Designing a minibinder against chlamydial GrpE

A tryptophan stands near one end of this site on GrpE from Chlamydiia, followed along the helical surface by several phenylalanines and aliphatic side chains. The starting binder has 64 residues, forming two helices joined by a loop. All structures and binding effects described here are computed predictions, not measurements.

Target: MEEEPIEEKELEEEGKETIEELDETEMLKQQIKEEQEKYLRSLADMENSRKRMQKEKHDSTRFAVENVIGEFLSPLDNFENALSFVHQASEETQTWAKGFEMILTQFKGILSTHKVTPYTSEGKHFDPHLHEVLEVEETDKYEDGLIIQEFLKGYRCGDRILRPARVKVAKTPKEDEEKTSLDENNNQGEN

Starting binder: YRDLLRELSKAVREIKRQLDIAVEEVKKNSDDGDDDRDKEIAKILLKTLIEFVKVIAKLQKILQ

Predicted structure:
């Protein structure tokens, strides 16, 4: 009895001021608790924001690296093209050009090891995400939308397209509707 | 990516080394009438080397 609530007991006997003072203490304790909860939530929000920013930085760095890797592709084509003329050059040039052919192969291998690879387009159906139409040939020898020829290799890095292939696509001639009608007439006219 | 940069840099340095040799061979034989093709091939390779070096430098900046 005597150890704890002397002050509390006196105030209860007088009534209201002691109760109001305890209510203020509990309000302050509640406010402290609320501020601590806000602080902990703020720390969690900051950590979540930090994690998101780190991921965004990492993704941005990867995207930038992949863009720069894409810049190798045009010089690489020029390198390969230059070596395609070697057979027209002097024997001395043909001799030292063999070293460059080996390095070209190494370069392609390095890119391939890091998921930078060309993709096959000839014989495939045109896909605007993978291919860019450079020429259209009206013909009935191929299905509509079939890639007849590849002018420029497309490259990907993993799932990302670094450069679309430039292709020639087959297009069914405008008389295709007439040809379809003629085929139906022929089927009906024959046994 | 640092492994990619290292390997590409090695390949570009080897291109430069062999191109220095090729340019000397072309200069050595430049008094012949048949060297126009040789010079054109070496010129294209030199332009390509310059572009590779530019791309390597960009890649180095990103990865630093």
């Amino acid at each position: 009895m005597e150890e704890e609530p002397i002050e509390e007991k006196e105030l209860e006997e007088e009534g209201k001021e002691t109760i109001e003072e305890l209510d203020e203490t509990e309000m302050l304790k509640q406010q402290i608790k609320e501020e601590q909860e806000k602080y902990l939530r703020s720390l969690a929000d900051m950590e979540n924001s930090r994690k998101r920013m780190q991921k965004e930085k990492h993704d941005s760095t990867r995207f930038a690296v992949e863009n720069v890797i894409g810049e190798f592709l045009s010089p690489l084509d020029n390198f390969e093209n230059a070596l395609s003329f070697v057979h027209q050059a002097s024997e001395e040039t043909q001799t030292w050009a063999k070293g460059f052919e080996m390095i070209l192969t190494q370069f392609k291998g390095i890119l391939s090891t890091h998921k930078v690879t060309p993709y096959t387009s000839e014989g495939k159906h045109f896909d605007p995400h993978l291919h860019e139409v450079l020429e259209v040939e009206e013909t009935d020898k191929y299905e509509d939308g079939l890639i007849i020829q590849e002018f420029l290799k497309g490259y990907r890095c993993g799932d990302r397209i670094l450069r679309p292939a430039r292709v020639k696509v087959a297009k069914t001639p405008k008389e295709d509707e007439e040809k379809t009608s003629l085929d139906e007439n022929n089927n009906q006219g024959e046994n | 990516y640092r492994d990619l940069l290292r390997e590409l840099s090695k390949a570009v340095r080897e291109i430069k080394r062999q191109l220095d040799i090729a340019v000397e061979e072309v200069k050595k034989n430049s008094d012949d009438g048949d060297d126009d093709r040789d010079k054109e091939i070496a010129k294209i390779l030199l332009k390509t080397l310059i572009e590779f070096v530019k791309v390597i430098a960009k890649l180095q900046k990103i990865l630093q």

Residues numbered 65 and above belong to the target, and lower numbers belong to the binder unless stated. Each trial is made from, and compared with, the running best.

Trial 1. Leu4Ile + Lys10Glu + Asp38Gly + Thr48Ser. Leu4 touches Ile69 and His114, Lys10 has no steady partner, Asp38 hydrogen-bonds to Ser90 and Thr93, and Thr48 rests on Pro75 and Phe79. The set is predicted to improve binding and becomes the running best. Ser48 keeps its neighbors and adds a hydrogen bond to the Pro75 backbone, Ile4 keeps its contacts, and Gly38 gives up the aspartate's bonds. The new bond may contribute, but no substitution is tested alone.

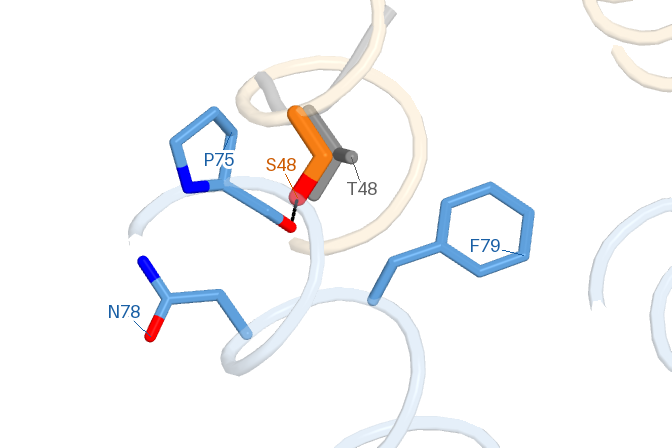
Thr48Ser beside Pro75, Asn78 and Phe79, with the old side chain gray, the new one orange and target residues blue. Dashes in these pictures mark polar contacts in a single prediction; the description keeps to bonds found in a majority of the models.

Trial 2. Gln18Ala + Arg37Leu + Val55Leu. Gln18 lies against Phe100 and Ile103, Arg37 touches Ala89 and hydrogen-bonds to Gln88, and Val55 meets Val68, Glu71 and Phe72. These changes are expected to help and are carried forward. Ala18 retains Phe100, Leu37 stays in place without the hydrogen bond, and Leu55 has the same partners as valine. The longer leucine may fill that mostly nonpolar patch better.

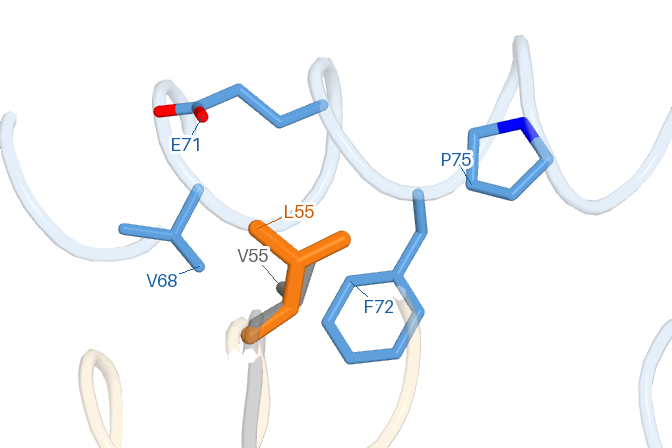
Val55Leu among Val68, Glu71, Phe72 and Pro75.

Trial 3. Leu8Met + Asp35Lys + Ile41Met + Leu45Glu. Leu8 contacts Phe72, Phe107 and Ile110, and loop residue Asp35 sits near the like-charged Glu92. Ile41 touches Ala82, Phe85, Val86 and Trp96, while Leu45 touches Phe79, Leu83 and Phe100. The combination is predicted to impair binding severely and is dropped. Glu45 keeps only Phe79, Met41 meets just Leu83 and Val86, and Met8 loses Ile110. Burying a carboxylate among hydrophobic residues is a likely cost.

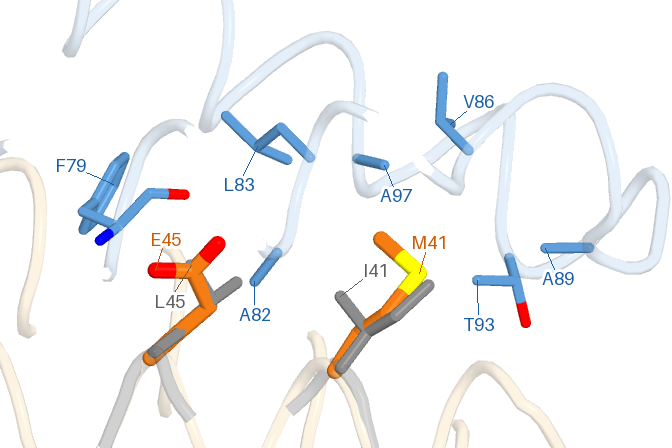
Ile41Met + Leu45Glu near Phe79, Ala82, Leu83 and Val86.

Trial 4. Tyr1Lys + Ala18Leu + Leu45Asn + Ser48Arg. Tyr1 touches the target's Arg62 and Val65, Ala18 touches Phe100, and Leu45 and Ser48 share Phe79. The result is expected to hurt badly, so the running best stands. Asn45 loses Leu83 and Phe100, and Arg48 reaches Asn78 but forfeits the bond to Pro75. Even an uncharged polar group seems ill-suited to position 45, though the bulky arginine could share the blame.

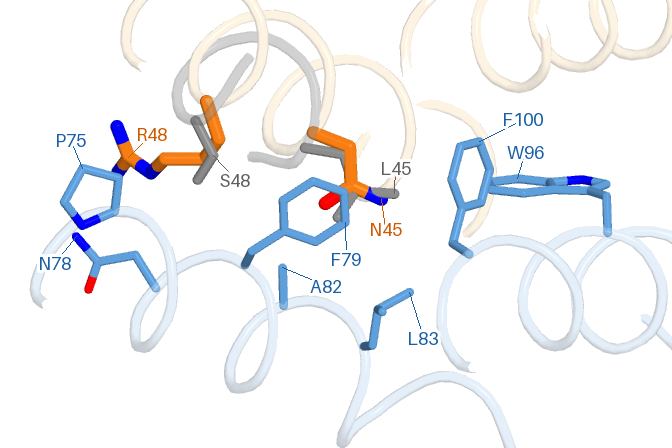
Leu45Asn + Ser48Arg with Pro75, Phe79, Leu83 and Phe100.

Trial 5. Ile41Trp + Leu59Tyr + Ile62Ser. Ile41 sits between Val86 and Trp96, Leu59 covers Val65, Val68 and Phe72, and Ile62 touches the target's Ala64. This trio is predicted to impair binding greatly and is discarded. The binder no longer has a reliable modelled placement, so new contacts cannot be read. Large rings in spaces that held aliphatic side chains may prevent it from seating.

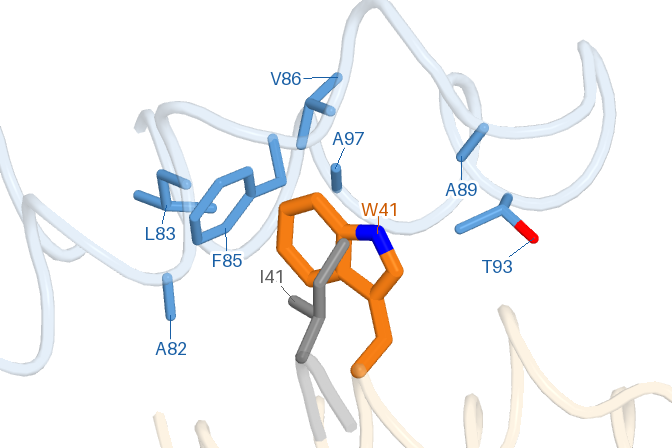
Ile41Trp with Ala82, Leu83, Phe85 and Val86.

Trial 6. Ala42His + Phe52Asn + Ile56Val. Ala42 touches Trp96, Ile56 touches Phe72, and Phe52 nestles among Phe72, Pro75, Leu76, Phe79 and Phe107. The substitutions are expected to hurt greatly, and none is kept. His42 and Val56 retain their partners, but Asn52 loses Pro75, Leu76 and Phe79. A small amide probably cannot replace a ring in this aromatic cluster.

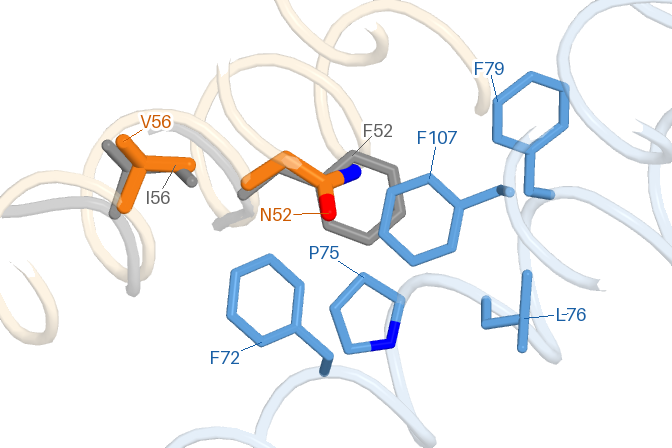
Phe52Asn + Ile56Val facing Phe72, Pro75, Leu76, Phe79 and Phe107.

Trial 7. Tyr1Ser + Val26Leu + Leu59Met. Tyr1 leans on the target's Arg62 and Val65, Val26 on Trp96, and Leu59 on Val65, Val68 and Phe72. This variant is predicted to improve binding and takes over as the running best. Ser1 only grazes the target, Leu26 stays on Trp96, and Met59 keeps the valines but loses Phe72. The contacts do not explain the gain.

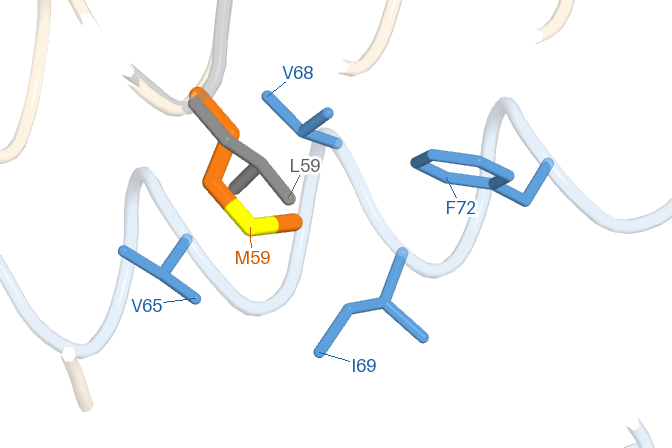
Leu59Met alongside Val65, Val68, Ile69 and Phe72.

Trial 8. Asn29Asp + Leu37Lys + Ile41Val. Asn29 brushes Glu92, Leu37 lies on Gln88 and Ala89, and Ile41 spans Ala82, Phe85, Val86 and Trp96. Predicted binding is essentially unchanged, and the running best stays. Asp29 puts a like charge near Glu92, Lys37 keeps leucine's partners, and Val41 loses only Phe85. A smaller branched hydrophobe appears adequate at 41.

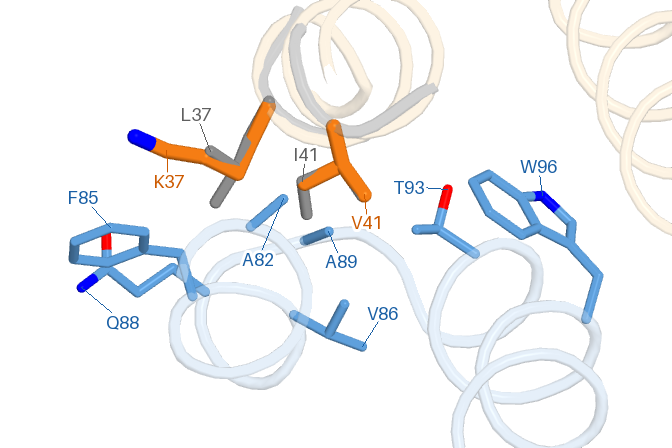
Ile41Val + Leu37Lys near Phe85, Val86, Gln88, Ala89 and Trp96.

Trial 9. Ile4Leu + Leu37Ser + Lys58Tyr. Ile4 touches Ile69 and His114, Leu37 touches Gln88 and Ala89, and Lys58 rests on Val68 while forming a salt bridge with Glu71. The set is expected neither to help nor to hurt, and is not adopted. Leu4 matches isoleucine's contacts, Ser37 keeps Ala89, and Tyr58 keeps Val68 without the salt bridge. That ion pair seems dispensable, perhaps because water competes for it.

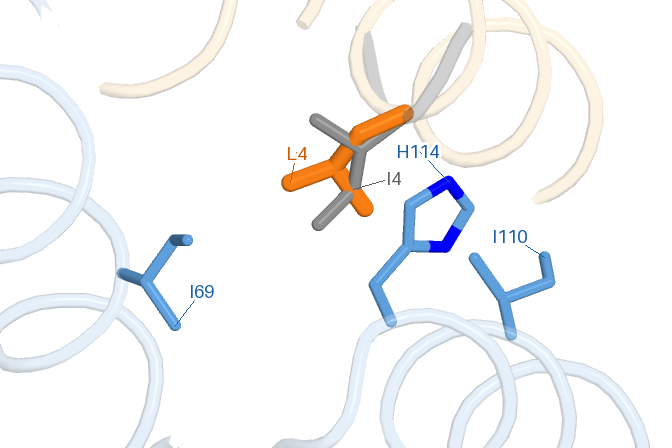
Ile4Leu next to Ile69, Ile110 and His114.

Trial 10. Glu14Val + Ile15Asn + Asn29Asp + Ser48Ala. Glu14 touches Ile103, Ile15 contacts Phe79, Phe100 and Ile103, Asn29 skims Glu92, and Ser48 bonds to the Pro75 backbone. Together they are predicted to impair binding and are set aside. Asn15 hydrogen-bonds to Gln106 but leaves both phenylalanines, Val14 loses steady contact, and Ala48 cannot make serine's bond. The new polar contact probably fails to repay the lost hydrophobic burial.

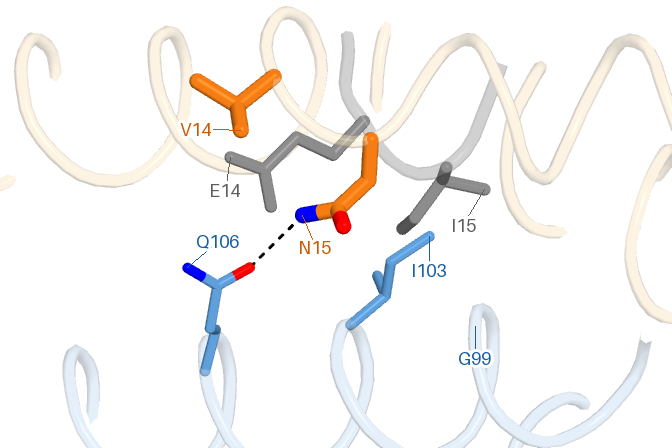
Ile15Asn + Glu14Val near Gly99, Ile103 and Gln106, with the old binder laid onto the new pose.

Trial 11. Ile4Ser + Glu51Asp + Leu55Met. Ile4 meets Ile69 and His114, Glu51 meets Pro75, and Leu55 meets Val68, Glu71 and Phe72. This is expected to hurt considerably, leaving the running best in place. Ser4 loses Ile69, Asp51 picks up Phe72, and Met55 trades Glu71 for Phe107. Leu8 and Phe52 both lose Phe72, suggesting that the packing around this ring is disrupted.

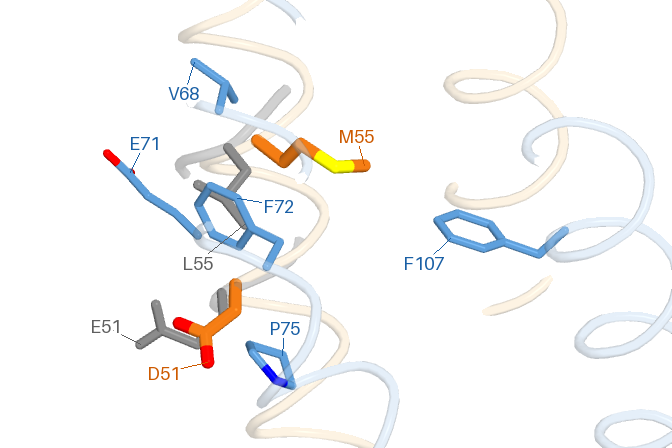
Leu55Met + Glu51Asp around Val68, Glu71, Phe72, Pro75 and Phe107.

Trial 12. Glu25Leu + Ala42Gln + Ile44Gln. Glu25 lies against Trp96, Ala42 just reaches it, and Ile44 touches Asn78 and Ala82. The changes are predicted to impair binding and are not retained. Leu25 and Gln42 both contact Trp96, but Leu26 loses it, and Gln44 only skims Ala82. Crowding at the tryptophan or lost nonpolar contact at 44 could be responsible.

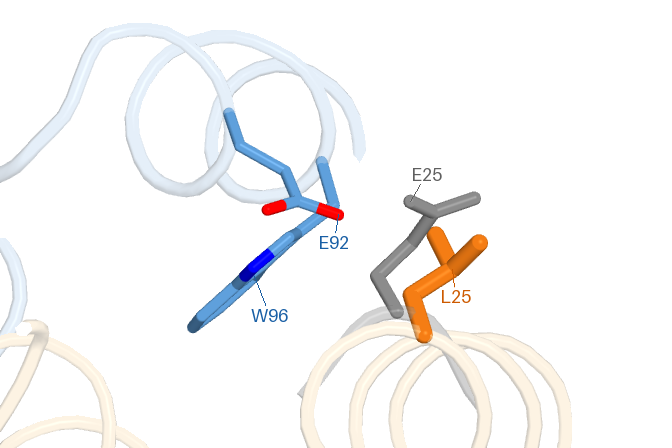
Glu25Leu beside Glu92 and Trp96.

Trial 13. Leu8Met + Ala22Trp + Leu37His + Met59Tyr. Leu8 contacts Phe72, Phe107 and Ile110, Ala22 faces Trp96 and Phe100, Leu37 lies on Gln88 and Ala89, and Met59 covers Val65 and Val68. The variant is expected to hurt and is dropped. Trp22 adds Thr93, His37 hydrogen-bonds to Gln88, and Tyr59 keeps the valines, but Met8 again loses Ile110. Ile15 loses Phe100 and Leu26 loses Trp96, so the large ring at 22 may push its neighbors away.

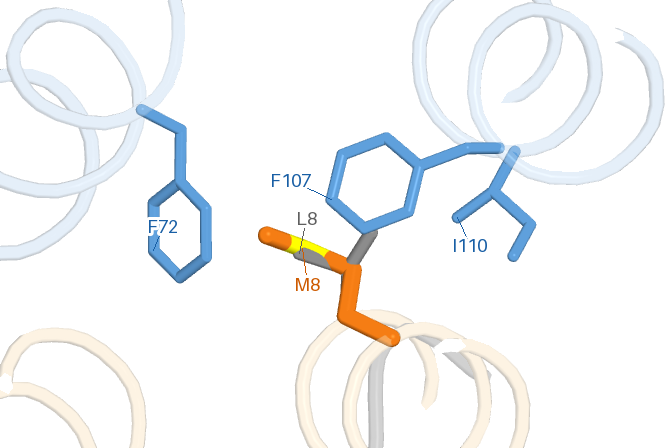
Leu8Met against Phe72, Phe107 and Ile110.

Trial 14. Glu14Tyr + Leu55Arg + Ile56Ala. Glu14 touches Ile103, Leu55 touches Val68, Glu71 and Phe72, and Ile56 also rests on Phe72. These are predicted to impair binding sharply, so the running best holds. Arg55 bonds to the Glu71 backbone but leaves Val68, while Tyr14 and Ala56 make only glancing contact. Leu8 loses Phe72 and Ile15 loses Phe79 and Phe100, so weaker packing at Phe72 may unsettle the first helix too.

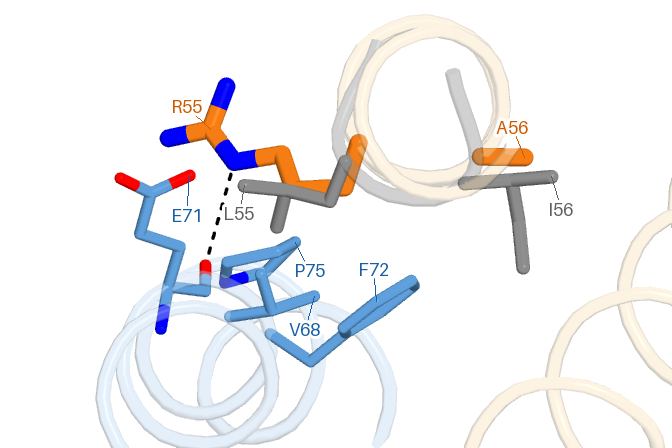
Leu55Arg + Ile56Ala by Val68, Glu71, Phe72 and Pro75.

Trial 15. Leu8Ala + Asp35Ser + Leu45Tyr + Ile62Leu. Leu8 reaches Phe72, Phe107 and Ile110, and Asp35 hydrogen-bonds to Ser90 and Thr93 in the running best. Leu45 contacts Phe79, Leu83 and Phe100, and Ile62 the target's Ala64. The set is expected to hurt greatly and is discarded. Ala8 merely brushes Ile110, Ser35 loses the bonds, and Tyr45 trades Leu83 for Ala82 and Trp96. A cavity at 8 and excess bulk at 45 are both plausible causes.

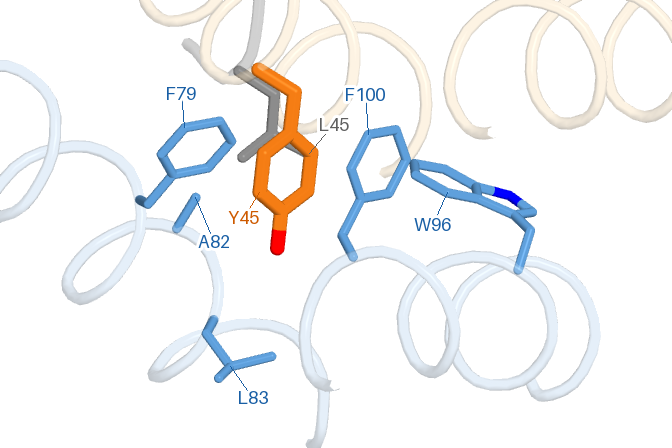
Leu45Tyr among Phe79, Ala82, Leu83, Trp96 and Phe100.

Trial 16. Ala11Leu + Asp35Val + Leu45Ile. Ala11 lightly touches Ile103, Gln106, Phe107 and Ile110, Asp35 bonds to Ser90 and Thr93, and Leu45 meets Phe79, Leu83 and Phe100. Binding is predicted to stay about level, and the running best remains. Leu11 contacts alanine's neighbors more fully, Val35 has no steady partner, and Ile45 keeps both phenylalanines. Position 45 seems to accept a similarly sized aliphatic residue, although gains at 11 could mask losses.

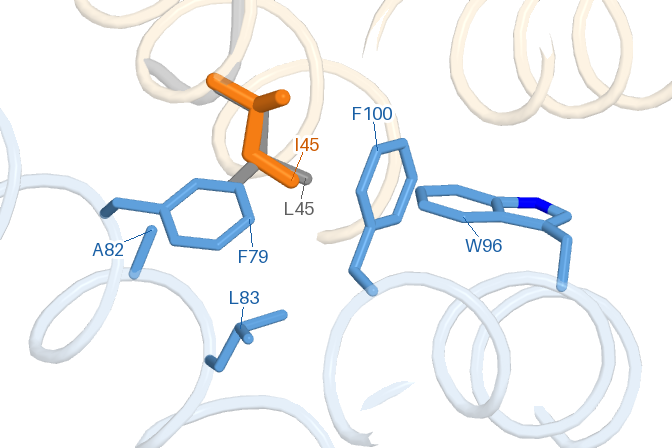
Leu45Ile among Phe79, Ala82, Leu83, Trp96 and Phe100.

The best design overall comes from trial 7 and also carries the substitutions of trials 1 and 2. It is predicted to bind far better than the start, with a confidently modelled interface.

Final binder: SRDILRELSEAVREIKRALDIAVEELKKNSDDGDDDLGKEIAKILLKSLIEFVKLIAKMQKILQ

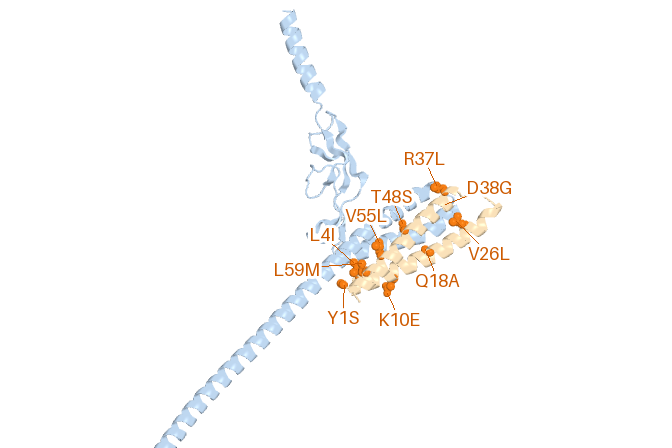
The final complex, with the target pale blue, the binder pale orange and side chains that differ from the start as orange spheres.

Because substitutions always come in groups, preferences at single positions are inferences. The predictions favor a continuous hydrophobic face over the target's phenylalanines: Phe52 in the aromatic cluster, Leu8, Leu55 and Ile56 around Phe72, and Ile15 and leucine or isoleucine at 45 against Phe79 and Phe100. They also favor isoleucine or leucine at 4, isoleucine or valine at 41, methionine or leucine at 59, and small residues at 22 and 48, where serine can bond to the Pro75 backbone. Position 37 tolerates varied side chains, and the polar contacts of Asp35 and Lys58 appear optional. What the predictions disfavor is polar or charged groups at 15, 45, 52 and 55, smaller side chains at 8 and 56, and large rings at 22, 41, 45 and 59.